# Fitting a minibinder to a DUF3304 protein

The surface covered on this DUF3304 domain-containing protein from Betaproteobacteria had two parts: a largely hydrophobic N-terminal helix, and a patch of strands and loops where polar groups surrounded a tryptophan. A 77-residue minibinder spanned both.

Target sequence: MKIWKPALGALAALSLSSCATPFDSGNEPGQMLVPVNHTHRYAPNIFVEDAWAGNVDAHGGGGGATCCIAGRKDWSKPALVQWRWGAEDDPATGKITVAGEDRSALVPFPRAPHRINKSIKDDWSREDFLADEIYLCVIFRTVDTVEFAFSSTRSGCTTK

Starting binder: QNLGPNDFSDEEFEEMAEQFKKNPTVEKALDAFFEHLRKKGGKFRFLKEMTDEEFEKMVKQFTAQFGPMFEAVFRNQ

A model of the two together, with the target as the first chain:
Amino acid sequence: MKIWKPALGALAALSLSSCATPFDSGNEPGQMLVPVNHTHRYAPNIFVEDAWAGNVDAHGGGGGATCCIAGRKDWSKPALVQWRWGAEDDPATGKITVAGEDRSALVPFPRAPHRINKSIKDDWSREDFLADEIYLCVIFRTVDTVEFAFSSTRSGCTTK
Amino acid sequence: QNLGPNDFSDEEFEEMAEQFKKNPTVEKALDAFFEHLRKKGGKFRFLKEMTDEEFEKMVKQFTAQFGPMFEAVFRNQ
Repeated sequence: MKIWKPALGALAALSLSSCATPFDSGNEPGQMLVPVNHTHRYAPNIFVEDAWAGNVDAHGGGGGATCCIAGRKDWSKPALVQWRWGAEDDPATGKITVAGEDRSALVPFPRAPHRINKSIKDDWSREDFLADEIYLCVIFRTVDTVEFAFSSTRSGCTTK
Repeated sequence: QNLGPNDFSDEEFEEMAEQFKKNPTVEKALDAFFEHLRKKGGKFRFLKEMTDEEFEKMVKQFTAQFGPMFEAVFRNQ
């Protein structure tokens, strides 16, 4: 019997402390993506620019994250969010009652995130790491409204 | 949903390992693995709801993030 689960667990744990690998975008740390869905619709497929942000159930999200959008020096320009609302059916008959639809929006960032930069030094405090906003929350406020927020935790995205 | 290393069952890891045996590169192995999951359905049925272009982007992103780790585990043992 192979023991690859413990090895994968250890390697995965080491990679989860930072969103971007040391080589992502070079100079600017990237953002992990956390979809949050306050609507009644299912979103099977979400992209921020070319980065896949996963799927999110109705009234769900915050339980996982994908990596990553590239970091940027200038957060003043919006990012393109593309998603699909999944079709809905009558569970008794299986008949489609609401069609699926593709959607997109240009979504502004609220500000630049507060990030540590390990490439300049390695003596960051515990408080600095706890405040490191590695997550970009992709918040479906309504079926027509998408917003961004930054958070230092995945669960912090769910309160937005 | 998330597609990280902690989101796969033992059976799915065994299926991934088989694809690493069959395919010469990490890119081909993971592409074959996710194609298998796409056809299988079940908890991965959302993969069927992607276009081929969306699926390719997702696999490329996953491979960039986790490919070296899976190659070290499955190919260098």

All structures and binding effects described here were computed, not measured. Each variant was made from, and compared with, the best design so far, called the working design.

## The target's N-terminal helix and the edge of its strands

Swapping binder Phe13 to Tyr had essentially no predicted effect on binding. From the binder's first helix, Phe13 lay against target Trp4, Lys5 and Leu8. Tyrosine lost Lys5 but kept both hydrophobic partners, suggesting that either aromatic ring served. The swap was not kept.

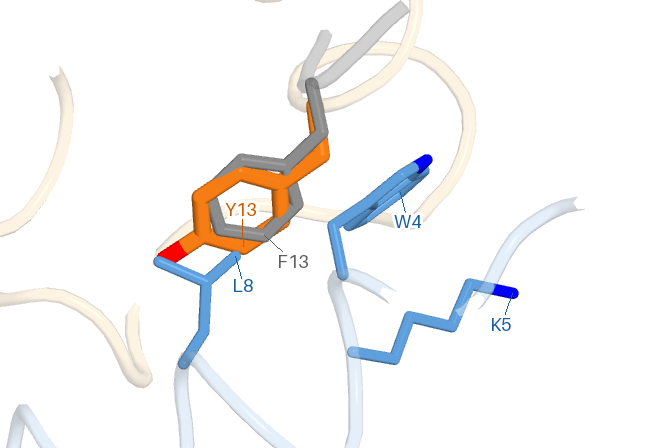
Phe13 to Tyr, with the old side chain in gray, the new one in orange, and target Trp4, Lys5 and Leu8 in blue. In every panel, a dashed line is a polar contact in that particular model; the text counts only contacts that most of the models share.

In this binder, Pro5 to Gly, Glu49 to Asp and Val73 to Met together reduced predicted binding. Glycine gave up the proline's contact with target Ala12. The shorter Asp49 kept a backbone hydrogen bond to target Arg84 but no longer reached Pro44. Met73 still met target Trp4 and Leu8, and binder Gln65 gained a hydrogen bond to the target's Cys67 backbone. The lost packing may have outweighed that gain, and the variant was dropped.

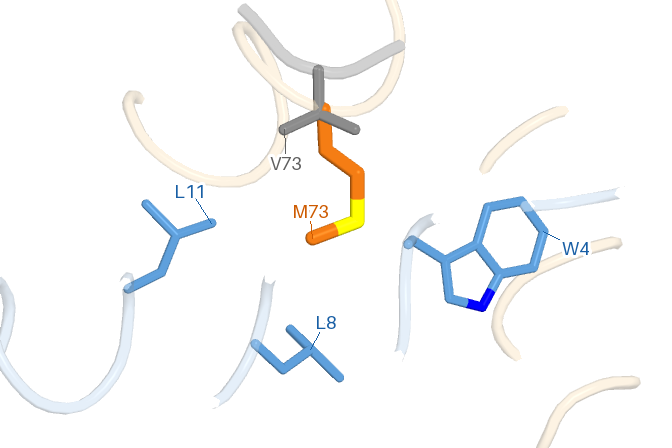
Val73 to Met beside target Trp4, Leu8 and Leu11.

Val73 to Met was then examined alone, and predicted binding was about the same. From the fourth helix, methionine reached target Leu11 as well as Trp4 and Leu8, while among other adjustments binder Asp10 lost its salt bridge to target Lys5. The previous loss therefore probably involved the other swaps or their combination. Valine stayed.

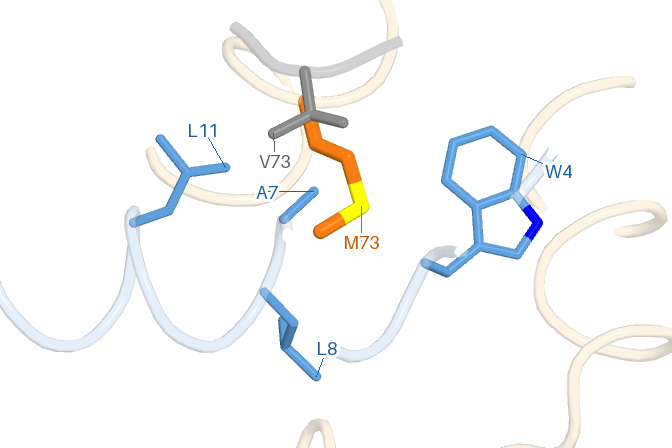
Val73 to Met among target Trp4, Ala7, Leu8 and Leu11.

Pairing Lys57 to Arg with Val73 to Ile was predicted to be unfavorable. Binder Lys57 had rested on target Phe47 and formed a salt bridge with Asp50, while Val73 sat against the target helix. Both swaps preserved chemical character but added bulk. The variant could not be placed reliably, so the cause remained unclear, and it was set aside.

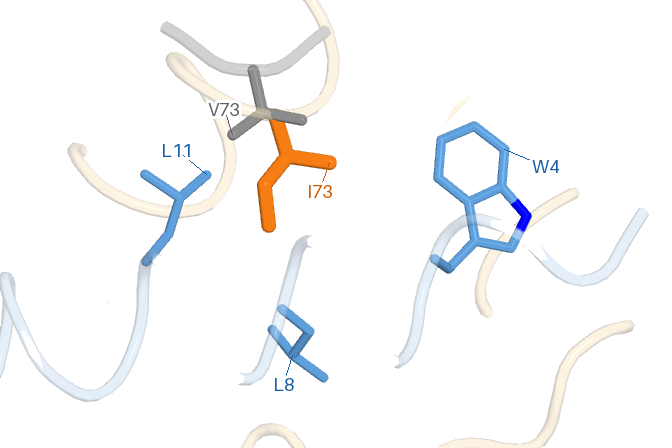
Val73 to Ile with target Trp4, Leu8 and Leu11.

In this binder, Glu49 to Asn with Phe70 to Arg sharply reduced modelled binding. No dependable arrangement of the complex emerged. Glu49 had contacted target Pro44 and Arg84, and Phe70 had covered target Leu8. Putting a charge against that leucine was plausibly costly, though neither swap was isolated. Neither was kept.

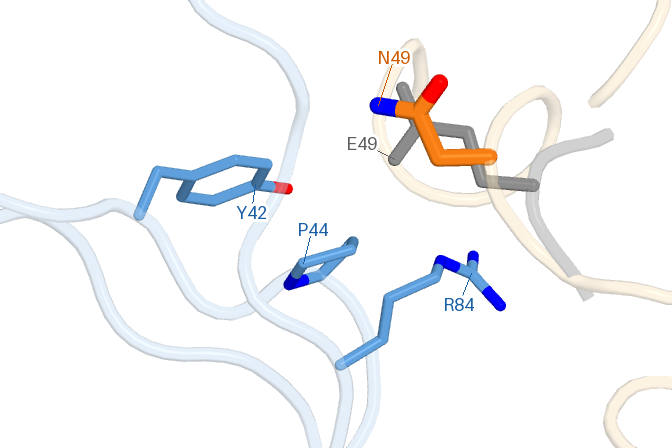
Glu49 to Asn near target Tyr42, Pro44 and Arg84.

## Target Trp52 and the neighboring loops

Next came Asn2 to Tyr, which left predicted binding essentially unaffected. In the binder's N-terminal loop, Asn2 had touched target Gly64 and hydrogen-bonded to the Ala65 backbone. Tyrosine instead lay along target Gly64, Ala65 and Thr66, apparently an even trade of a hydrogen bond for broader packing. Asparagine remained.

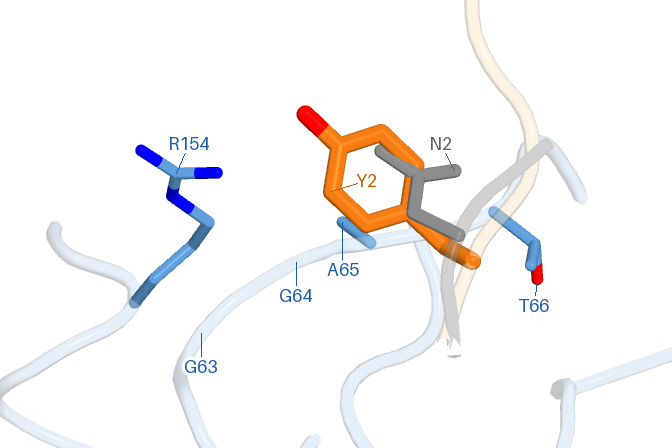
Asn2 to Tyr beside target Gly64, Ala65 and Thr66.

Asn2 to Gln with Gln61 to Val was strongly unfavorable in the prediction. Binder Gln61, on the fourth helix, had fitted against target Ala51, Trp52 and Cys67, hydrogen-bonding to the backbone of Trp52 and Cys67. A valine side chain cannot make such bonds, which offered a likely explanation. However, position 2 also changed and the variant's placement was uncertain. It was discarded.

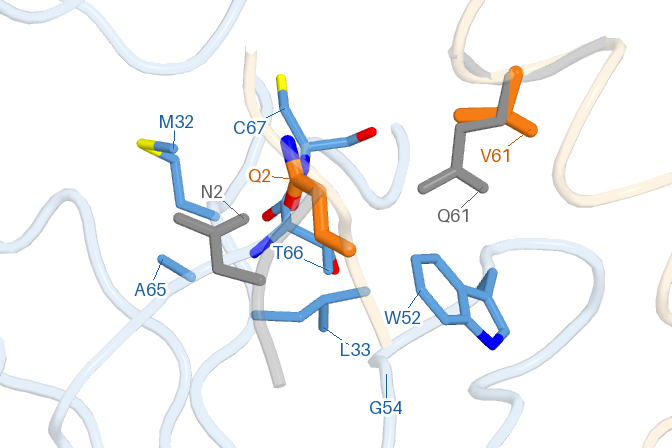
Asn2 to Gln and Gln61 to Val, overlaid on the earlier pose, with target Trp52, Ala65 and Cys67.

In this binder, Phe46 to His with Glu49 to Met greatly weakened predicted binding. Both sat on the third helix, where Phe46 had met target Trp52 and Asn55, and Glu49 had met target Pro44 and Arg84. The smaller, more polar histidine may have covered the tryptophan poorly, but there was no trustworthy model of the new contacts, and methionine could have contributed. The working design stood.

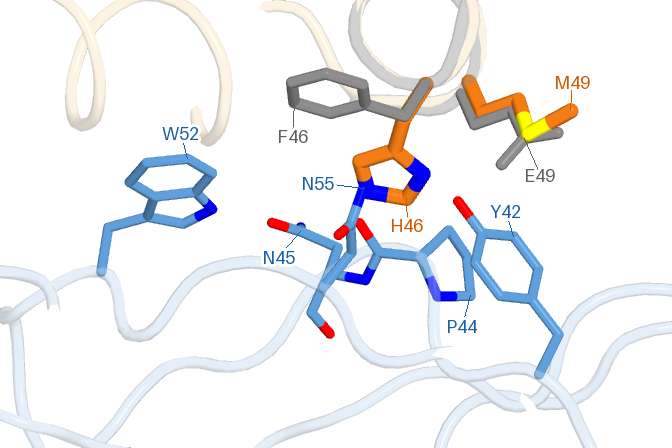
Phe46 to His and Glu49 to Met, overlaid on the earlier pose, near target Pro44, Trp52 and Asn55.

When Asn6 to Phe was examined, predicted binding was greatly enhanced. Asn6, in the N-terminal loop, had no lasting partner, whereas phenylalanine settled against target Trp52. Binder Pro5 moved from target Ala12 to Trp52 as binder Leu3 left that ring, and binder Phe46 picked up target Pro44. The gain probably came from enclosing the broad tryptophan ring with another aromatic side chain. This variant became the working design.

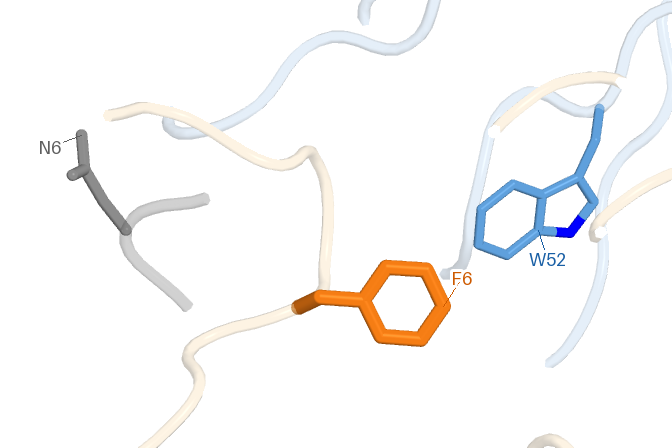
Asn6 to Phe at target Trp52, with the old binder overlaid on the new pose.

Pro5 to Gly with Ser9 to Asp was predicted to be favorable. Glycine surrendered the proline's contact with target Trp52 but made a main-chain hydrogen bond with target Ala65. Position 9 had no stable contact before or after. Glycine at position 5 had earlier been part of a losing variant, so its flexibility may have paid only with Phe6 present, or the accompanying swaps may have decided both results. Both swaps were carried forward.

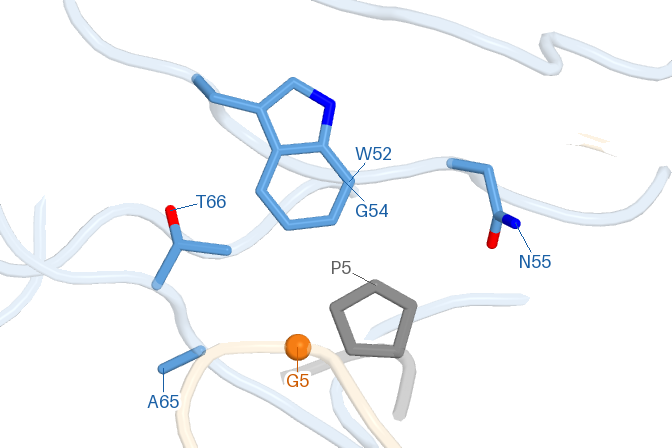
Pro5 to Gly near target Trp52, Ala65 and Thr66.

## The binder's N-terminal loop and the helix faces

In this binder, Leu3 to Phe with Glu14 to Leu cut predicted binding severely. Leu3 had only grazed target Ala12, but Glu14, on the first helix, had leaned on target Lys2 and Trp4 and paired with the lysine's charge. Neither replacement held a contact. The binder shifted, and its Asp10 and Phe13 lost target Trp4. Removing the salt bridge was a plausible cause, though not separately tested. The variant was dropped.

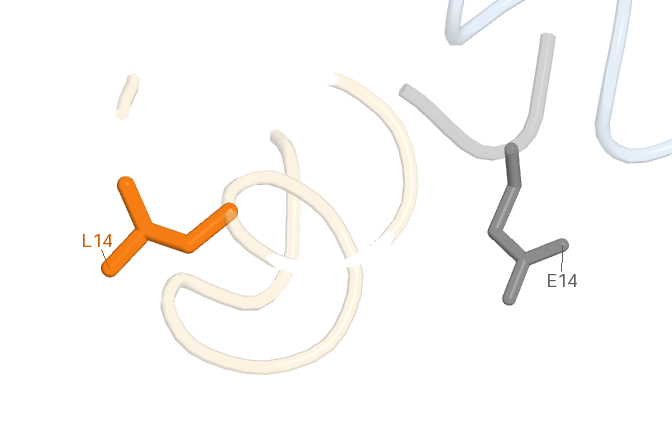
Glu14 to Leu, with the old binder overlaid on the new pose and no target residue near enough to draw.

Gly4 to Ala and Glu54 to Val were examined together, and predicted binding was greatly diminished. Ala4 gained contact with target Trp52 and a main-chain hydrogen bond with Asn55. On the fourth helix, however, Glu54 had hydrogen-bonded to target Asn45, rested on Phe47 and formed a salt bridge with Arg84, whereas valine merely brushed Asn45 and Phe47. Binder Phe46 also came off target Trp52. Either the broken polar network or a less flexible loop could have been responsible, and neither swap was kept.

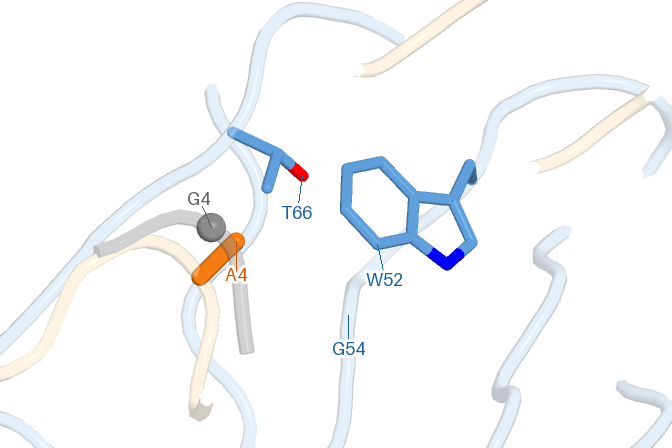
Gly4 to Ala near target Trp52, Gly54 and Thr66, with the old binder overlaid on the new pose.

The combination of Gln1 to Pro, Lys60 to Asp and Pro68 to Asp was computed to be favorable. None of these positions held the target steadily before or after, so direct contacts did not explain the gain. Elsewhere, binder Glu49 acquired a salt bridge with target Arg84 and binder Phe66 reached target Ser15, while binder Asp10 lost target Trp4. An indirect effect of charge or helix geometry was possible. All three swaps entered the working design.

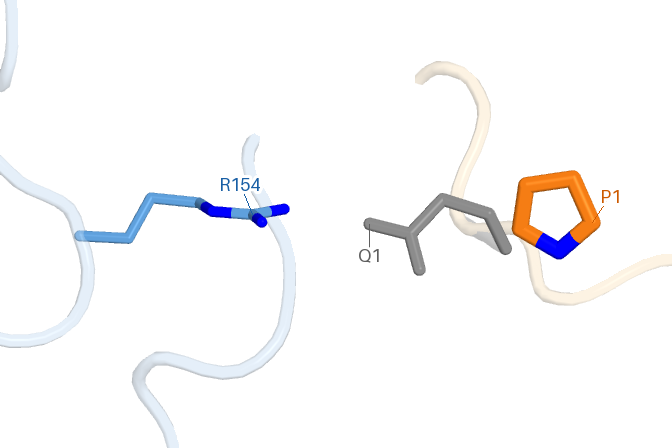
Gln1 to Pro with target Arg154.

## The binder's third and fourth helices

In this binder, Phe46 to Leu with Ala72 to Ile strongly reduced expected binding. Phe46 had fitted among target Pro44, Trp52 and Asn55, while Ala72 only skimmed target Leu11. The variant had no reliable placement and was discarded. As with histidine earlier, the result suggested that position 46 preferred phenylalanine, although crowding by Ile72 could not be excluded.

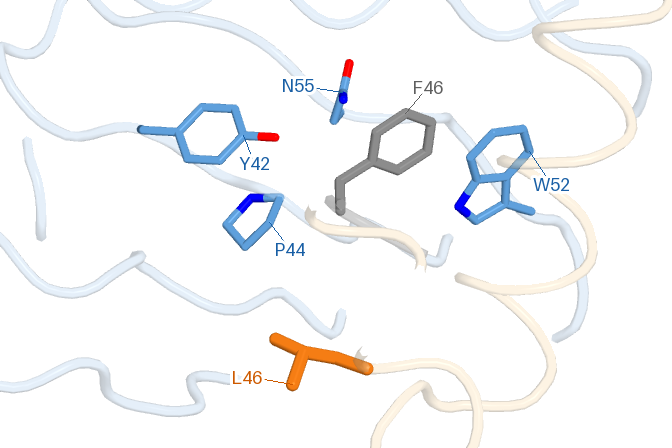
Phe46 to Leu, overlaid on the earlier pose, with target Tyr42, Pro44, Trp52 and Asn55.

Another variant combined Glu49 to Ala, Glu54 to Val and Gln77 to His, and modelled binding was diminished. The binder sat differently. Ala49 lost the glutamate's hold on target Pro44 and Arg84, and position 54 left target Asn45 and Phe47 for Trp124 and Phe129. At the binder's C-terminus, histidine kept target Ile3 and added Trp4. The glutamates may have helped set the binder's orientation, and the working design was retained.

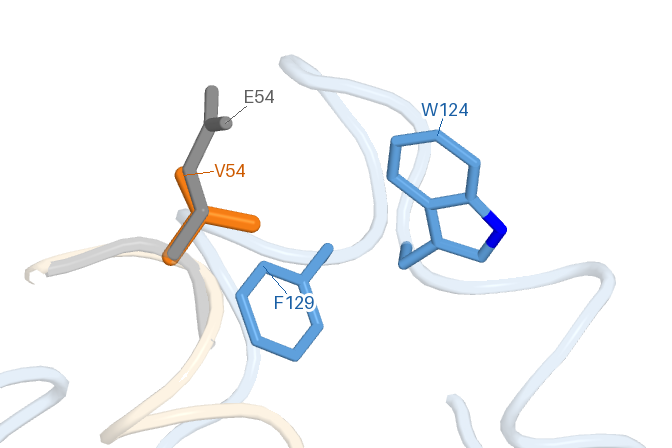
Glu54 to Val near target Trp124 and Phe129, with the old binder overlaid on the new pose.

Met69 to Glu was predicted to be strongly unfavorable. Methionine had nestled among target Leu8, Leu11 and Ala12. Glutamate found no stable partner, and the binder adopted a different position. That nonpolar patch presumably offered nothing to repay the cost of stripping water from a carboxylate. Methionine stayed.

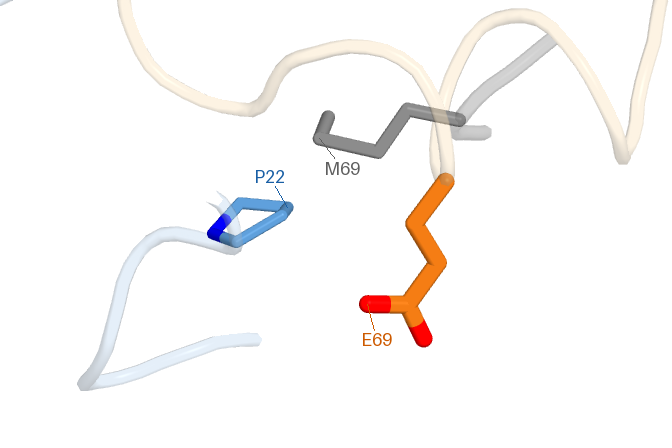
Met69 to Glu with target Pro22, the old binder overlaid on the new pose.

## The interface as a whole

The best design carried Gln1 to Pro, Pro5 to Gly, Asn6 to Phe, Ser9 to Asp, Lys60 to Asp and Pro68 to Asp. It was predicted to bind far better than the start, with a confidently modelled interface.

Final binder: PNLGGFDFDDEEFEEMAEQFKKNPTVEKALDAFFEHLRKKGGKFRFLKEMTDEEFEKMVDQFTAQFGDMFEAVFRNQ

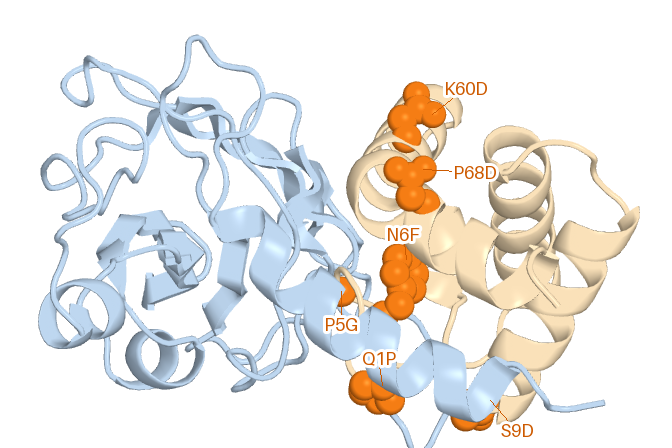
The final complex, with the target in pale blue, the binder in pale orange, and side chains that differ from the start as orange spheres.

The predictions favored hydrophobic cover around target Trp52, supplied by binder Phe6, Phe46, Met50 and Met58, with Phe6 the only gain traced to a single swap. Along the target helix, they favored nonpolar side chains at binder positions 13, 69, 70, 73 and 74, tolerating tyrosine at 13 and methionine at 73.

Around these patches, the favored designs matched polar groups: binder Glu14 with target Lys2, Glu49 with target Arg84, Glu54 with target Asn45, Lys57 with target Asp50, and Gly5 and Gln61 with the target's backbone. The clearest thing to avoid was a negative charge at position 69. Less directly, because the swaps came in groups, the predictions also argued against arginine at 70, replacing Phe46, and trading those polar partners for hydrophobic side chains.